Interviewer: The target is an archaeal YcfA family protein: MWTALSKIPLLSALKVIKTLSAFGYEPIRRTGSHIHLLHPETKRLVTVQNHPGIAIGTLISILIQADIERKDFLSHLK

The starting nanobody, numbered sequentially along its chain, is: EVQLVESGGGLVQPGRSLTLSCAASGFTISNDVMGWYRQAPGKQRELVAAIGGSRTAYADSVKGRFTISRDNAKNSIYLQMNSLRPEDTALYYCARLDSEAGSDEDLVWGQGTQVTVSS

Predicted structure:
Amino acid sequence: MWTALSKIPLLSALKVIKTLSAFGYEPIRRTGSHIHLLHPETKRLVTVQNHPGIAIGTLISILIQADIERKDFLSHLK
Amino acid sequence: EVQLVESGGGLVQPGRSLTLSCAASGFTISNDVMGWYRQAPGKQRELVAAIGGSRTAYADSVKGRFTISRDNAKNSIYLQMNSLRPEDTALYYCARLDSEAGSDEDLVWGQGTQVTVSS
């Protein structure tokens, strides 16, 4: 399985969260700077730190834990 | 205590292969996202490959040449590097990626293993 790392734009947490909603994730709680999202069908929980520029390693970790292909995620960015 | 120990680096000619190893202790890697980073002189550390669950990710510069793998029984990850080029020369680190990290500086880093590709 191949994915490209070098072409990811710098994304805010709000942009990441909005895009995750297209994959079924819903914000359910905020704890300080952390926003917790639940996929109601799979029961997967993903936490995103509210940060204006999400590091690429952090973004890749989020997508892997959410079981989302990076290409699919990027295709839903607005 | 969480520790990551990289090994397998060395001096090799262009076109040759190397396998890097990263042994983890203080945590079990099977449920985590693990990655290989590299830092060439004068450059920022960059994510080269990552593995977690059934997914992997690679930088464009290494796609088709490098393969990340995981052996949960040995609590280790590996990086198979084929068709090495001089621009692959760097200090290679493994890390546990953290979806909640503010920056890469918050991660636990090993000491790194040097890969030098030169004729």

Designer: All structures and binding effects here are computed predictions, not measurements.

Interviewer: What does Ser99Gln/Ala101Val do in the binder's CDR3?

Designer: It scores about level with the start, which remains the working design. Originally, Ser99 touches target Ser61 and Ile62 and hydrogen-bonds to Ser61 and Gln65, while Ala101 makes a backbone hydrogen bond to target Thr58. The variant has no reliable pose, so its contacts are unknown.

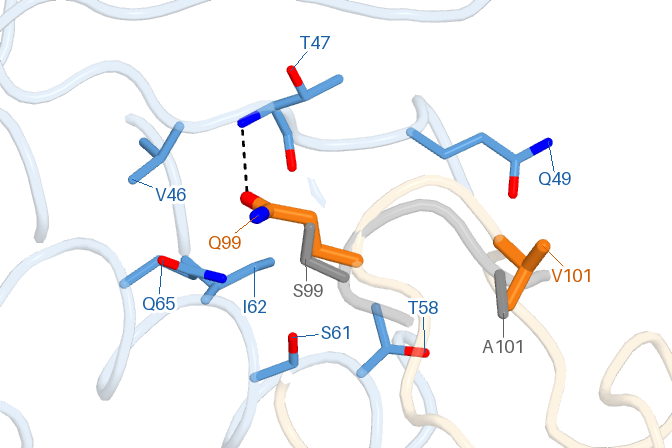
Ser99Gln/Ala101Val, with old side chains gray, new ones orange, and target residues including Thr58, Ser61 and Gln65 blue. The close-ups each come from a single predicted structure, whose polar contacts are dashed; the text goes by what most predictions agree on, which may be fewer bonds.

Interviewer: And Val33Ala, in CDR1?

Designer: Predicted affinity is about the same, so valine stays. It rests against Ser61 and Ile64 on a target helix. Alanine offers less nonpolar surface, but this complex is too uncertain to show how that is accommodated.

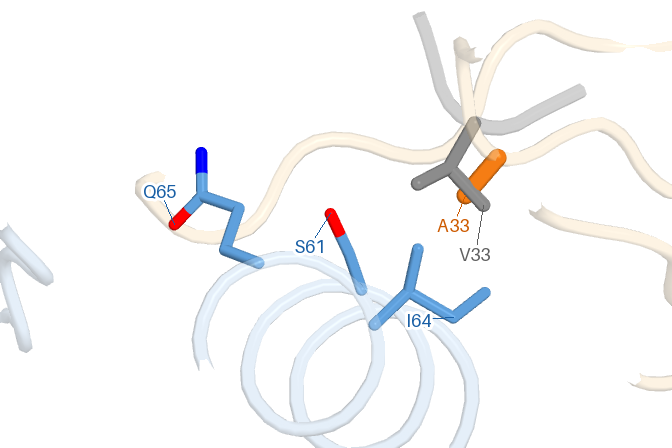
Val33Ala beside target Ser61, Ile64 and Gln65.

Interviewer: What about Ser54Gln, in CDR2?

Designer: The variant ties with the working design and is set aside. Neither serine nor the longer glutamine keeps a consistent contact with the target, which probably explains the indifference.

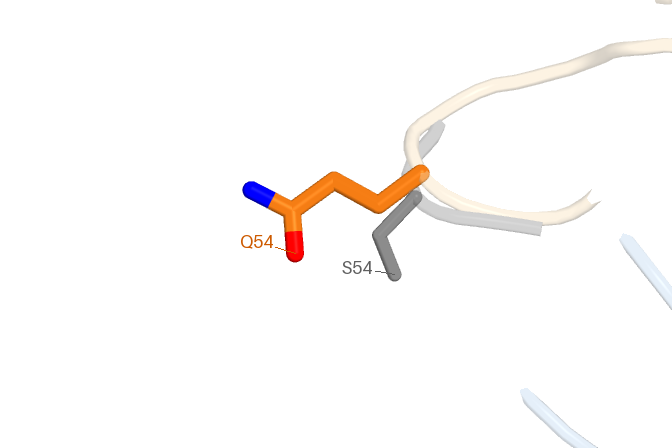
Ser54Gln, with no target residue near enough to draw.

Interviewer: How does Gly102Val/Leu107Phe fare in CDR3?

Designer: It is predicted to bind far more tightly and becomes the working design. Gly102 offers a backbone hydrogen bond to target Gln49. Valine instead packs against Gln49 and His51, and its backbone bonds to that of target Ala55. Leu107 has no lasting contact, whereas phenylalanine lies against target Gly57, whose lack of a side chain can let a flat ring approach the helix.

Elsewhere, binder Leu97 gains a backbone hydrogen bond to target Ser61, binder Arg55 reaches target Ile68, and binder Asp60 leaves target Ala4. This comparison cannot divide the credit between the edits.

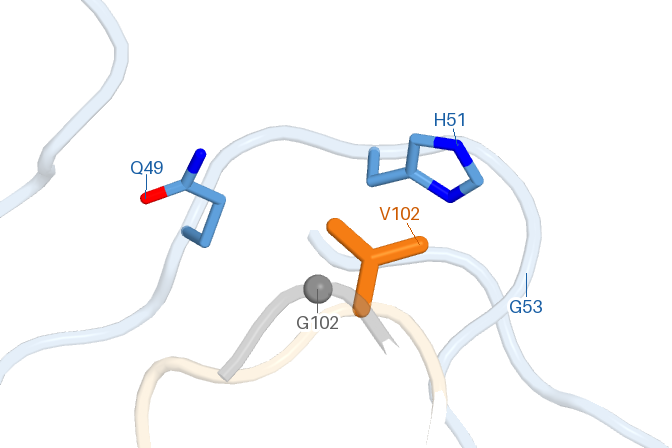
Gly102Val with target Gln49, His51 and Gly53.

Interviewer: What happens with Ser99Gly?

Designer: Predicted binding hardly changes, and serine is retained. Glycine gives up the packing against target Ser61 and Ile62 and the hydrogen bond to Gln65, but keeps the backbone bond to Ser61. Binder Val33 also picks up target Gln65. The serine side chain therefore seems dispensable.

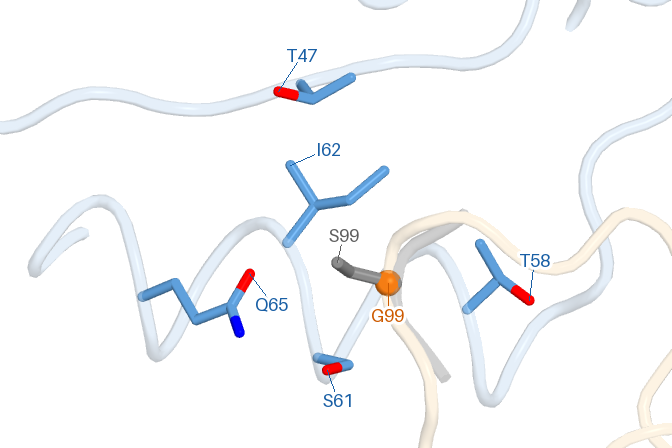
Ser99Gly near target Ser61, Ile62 and Gln65.

Interviewer: And Ser103Arg, further along CDR3?

Designer: It scores much like the working design and is not kept. Both residues only graze target Ala55, so the added charge apparently finds no partner. The backbone bond between binder Val102 and target Ala55 disappears without evident cost.

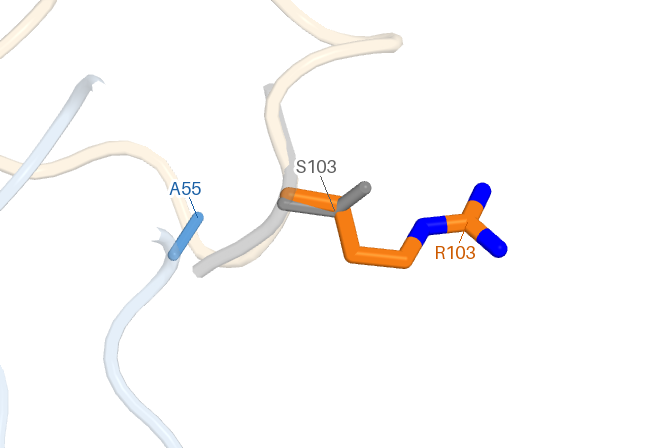
Ser103Arg next to target Ala55.

Interviewer: What does Ser99Ile do?

Designer: Predicted affinity decreases sharply, so serine stays. Isoleucine contacts target Ile62 and Gln65, and binder Val33 again reaches Gln65, but the hydrogen bonds to target Gln65 and Ser61 are gone. Since glycine does without the Gln65 bond, the likelier problem is that a bulky, branched side chain pushes the backbone away from Ser61.

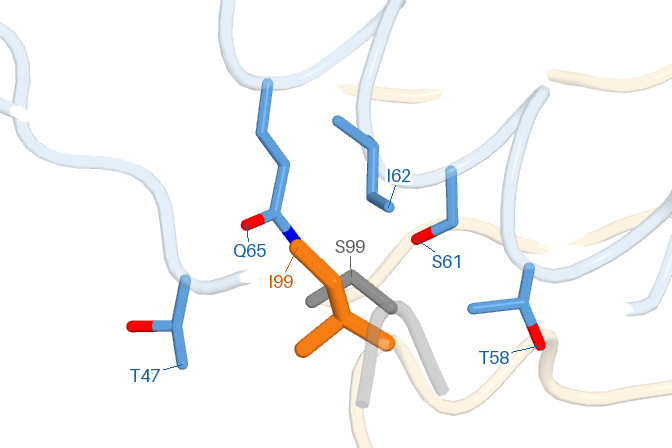
Ser99Ile among target Thr58, Ser61, Ile62 and Gln65.

Interviewer: How about Ala57Asn, in CDR2?

Designer: This variant is a better predicted binder, and the edit is carried forward. Alanine touches target Trp2, while asparagine sits against target Ile60 and Arg70. Binder Tyr58 gains a backbone hydrogen bond to Arg70, although binder Val102 loses its bond to target Ala55. A slightly longer, polar side chain may seat CDR2 better on this partly nonpolar, partly charged patch.

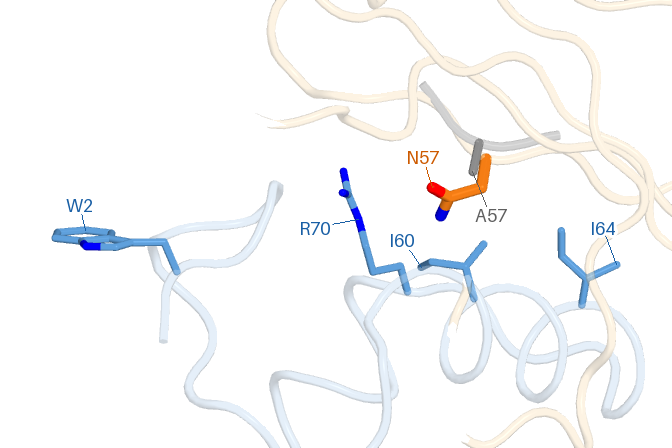
Ala57Asn with target Trp2, Ile60, Ile64 and Arg70.

Interviewer: What is the effect of Phe107Ser?

Designer: It scores far below the working design, which keeps phenylalanine. Serine cannot maintain the ring's contact with target Gly57, and binder Leu97 loses its backbone bond to target Ser61. A new contact between binder Glu46 and target Leu5 does not compensate. With position 107 changed alone, the ring looks important, perhaps both covering the helix and bracing CDR3.

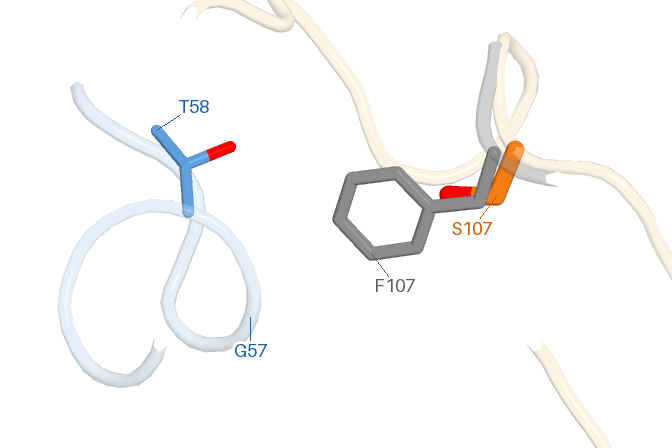
Phe107Ser beside target Gly57 and Thr58.

Interviewer: And Val102Ile?

Designer: There is no real change in predicted affinity, so valine remains. Both side chains lean on target Gln49 and His51, and binder Val33 adds a contact with target Gln65. The site appears to have room for the extra carbon without rewarding it.

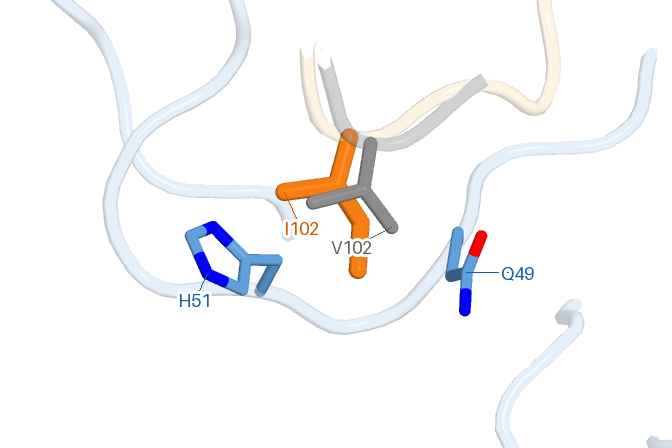
Val102Ile with target Gln49 and His51.

Interviewer: What about Arg55Tyr/Asp98Tyr, spanning CDR2 and CDR3?

Designer: The pair is predicted to bind much more weakly and is dropped. Arg55 lies along target Ile64, Asp67, Ile68 and Glu69, forming salt bridges with the acidic residues, while Asp98 only brushes target Thr58 and Ser61. Uncharged tyrosine cannot replace those bridges, which is a plausible cause. However, the variant cannot be placed with confidence, and neither edit is isolated.

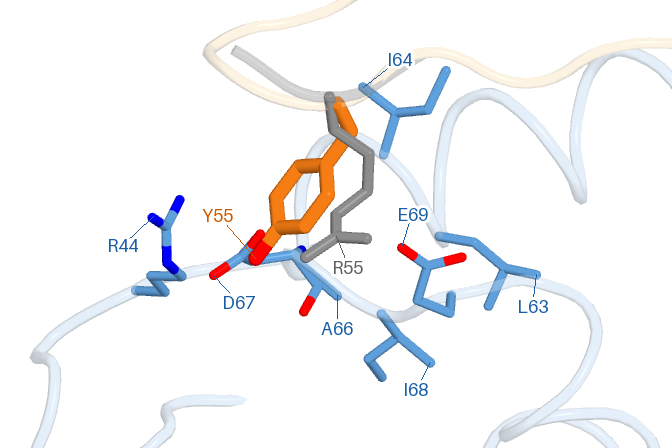
Arg55Tyr, laid onto the earlier design's pose, near target Ile64, Asp67, Ile68 and Glu69.

Interviewer: How does Ala101Thr compare?

Designer: It scores about the same, and alanine stays. The backbone bond to target Thr58 gives way to glancing contacts with Gln49 and Thr58. Meanwhile, binder Glu100 trades packing against target His34 for a backbone bond to it, and binder Val102 regains its bond to target Ala55. These small shifts may cancel out.

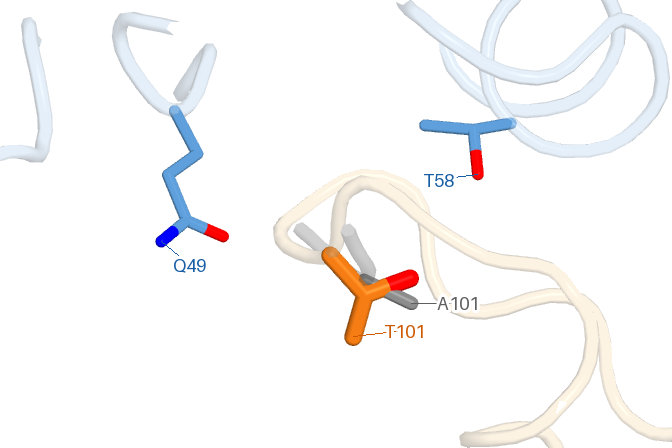
Ala101Thr near target Gln49 and Thr58.

Interviewer: What comes of Val33Leu/Asn57Gly?

Designer: It is a far poorer predicted binder, so neither edit is kept. In the working design, Val33 meets target Ser61 and Ile64, and Asn57 meets target Ile60 and Arg70. Leucine might crowd the helix, and glycine removes a side chain and may loosen CDR2. Without a dependable pose, either or both could be responsible.

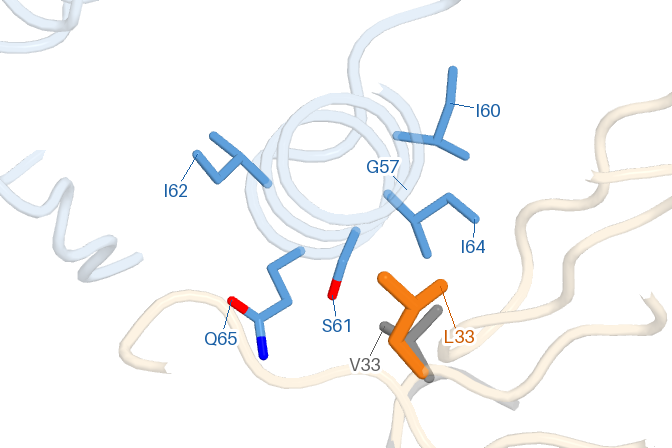
Val33Leu, laid onto the earlier design's pose, with target Ile60, Ser61, Ile64 and Gln65.

Interviewer: And Asp104Trp, in CDR3?

Designer: Predicted affinity decreases greatly, and the working design stands. Aspartate and tryptophan both merely skim target Ala55, so the contacts do not explain the loss.

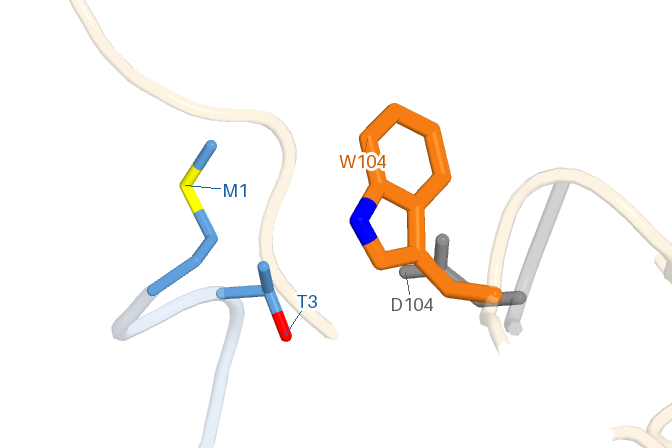
Asp104Trp with target Met1 and Thr3.

Interviewer: What about Asp104Glu?

Designer: Predicted affinity increases, and this becomes the working design. Where aspartate hardly reaches target Ala55, glutamate packs against Ala55 and Gly57 and hydrogen-bonds to the Gly57 backbone. The charge is unchanged, so the gain probably comes from reach. An extra methylene brings the carboxylate to the start of the target helix, where backbone NH groups are often free to donate hydrogen bonds.

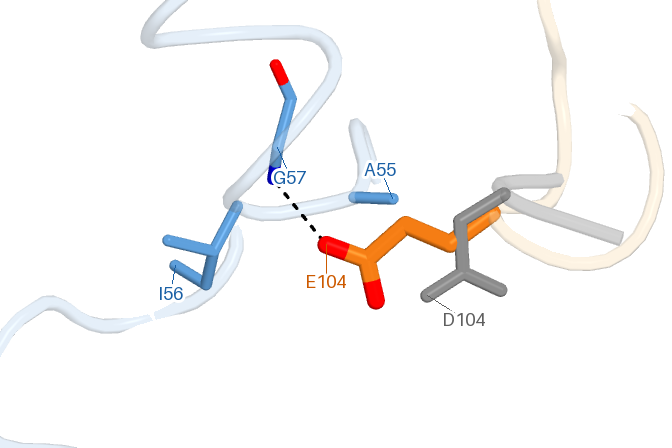
Asp104Glu beside target Ala55, Ile56 and Gly57.

Interviewer: How does Asn57Gln fare?

Designer: It scores below the working design, so asparagine stays. Asn57 at this stage contacts only target Ile60, while glutamine also reaches Ile64 and Arg70. The wider contact does not account for the decrease, though a longer, more flexible side chain may cost more to hold in place.

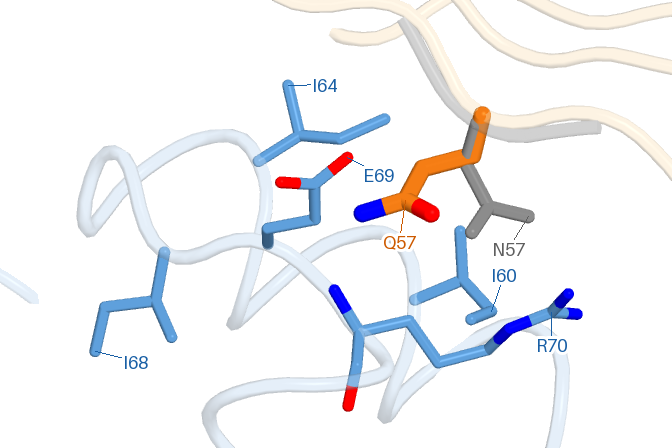
Asn57Gln among target Ile60, Ile64 and Arg70.

Interviewer: What does Val102Thr do?

Designer: Predicted binding is essentially unchanged, and valine is retained. Threonine has nearly the same branched shape and keeps the contacts with target Gln49 and His51. Taken with the isoleucine result, this suggests that shape matters more than strict hydrophobicity against these polar residues.

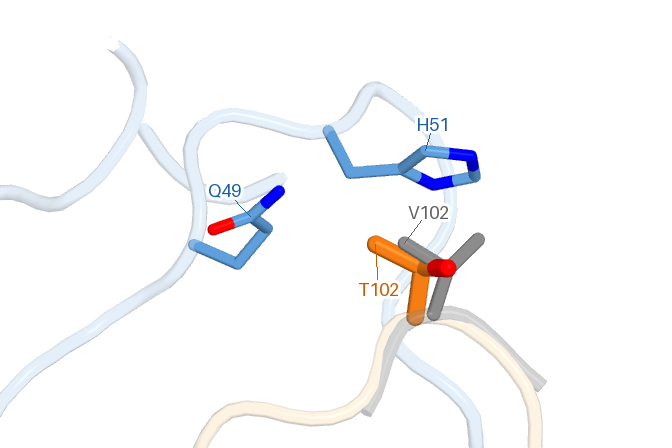
Val102Thr next to target Gln49 and His51.

Interviewer: And Glu104Val?

Designer: The variant is predicted to bind more weakly, so glutamate stays. Valine loses the packing and hydrogen bond at target Gly57 and scarcely meets Ala55. Binder Asn57 gains a hydrogen bond to target Arg70, apparently too little to offset that. This fits a need for both length and a hydrogen-bond acceptor at position 104.

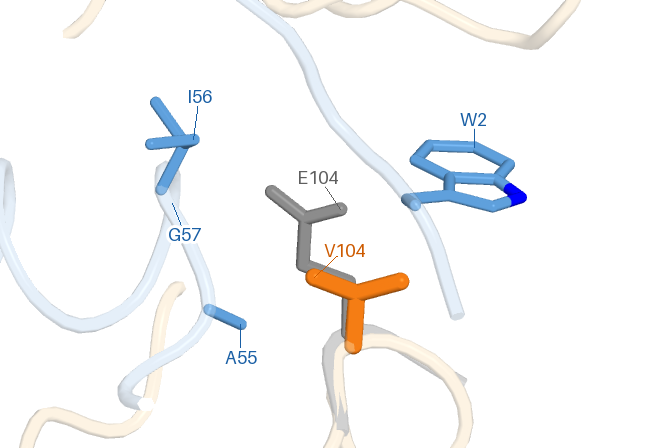
Glu104Val with target Trp2, Ala55, Ile56 and Gly57.

Interviewer: Which design comes out best overall?

Designer: The one carrying Ala57Asn/Gly102Val/Asp104Glu/Leu107Phe, which scores far above the start and has a confidently predicted interface. Its sequence is: EVQLVESGGGLVQPGRSLTLSCAASGFTISNDVMGWYRQAPGKQRELVAAIGGSRTNYADSVKGRFTISRDNAKNSIYLQMNSLRPEDTALYYCARLDSEAVSEEDFVWGQGTQVTVSS

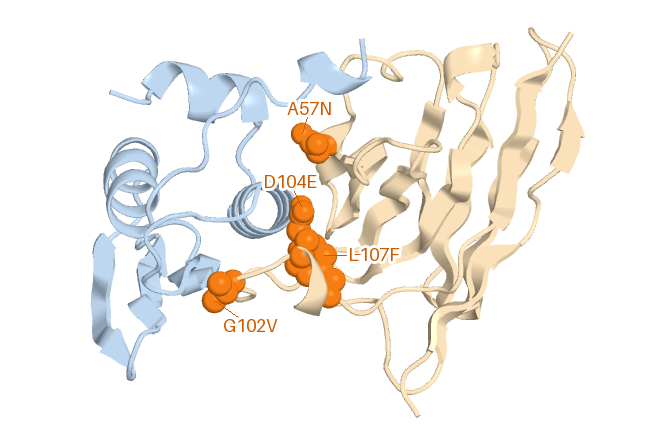
The whole final complex, with the target pale blue, the binder pale orange and side chains that differ from the start as orange spheres.

Interviewer: What does this target want from a binder?

Designer: The predictions favor a close fit along the target helix from Gly57 to Gln65. At its start, they favor an aromatic ring at binder position 107 over target Gly57, and glutamate at 104 to reach the helix backbone. Binder position 102 accepts valine, isoleucine or threonine against target Gln49 and His51. Binder position 99 does best small, as serine or glycine, preserving the backbone bond to target Ser61.

In CDR2, the predictions favor asparagine at 57, beside target Ile60, over alanine or glutamine. Binder Arg55, facing target Asp67 and Glu69, also looks worth keeping, although that evidence comes from paired edits, as does the caution against leucine at 33.

They disfavor isoleucine at binder position 99, serine at 107, and tryptophan or valine at 104. The longer side chains tried at 54 and 103, which hardly meet the target, bring no predicted gain.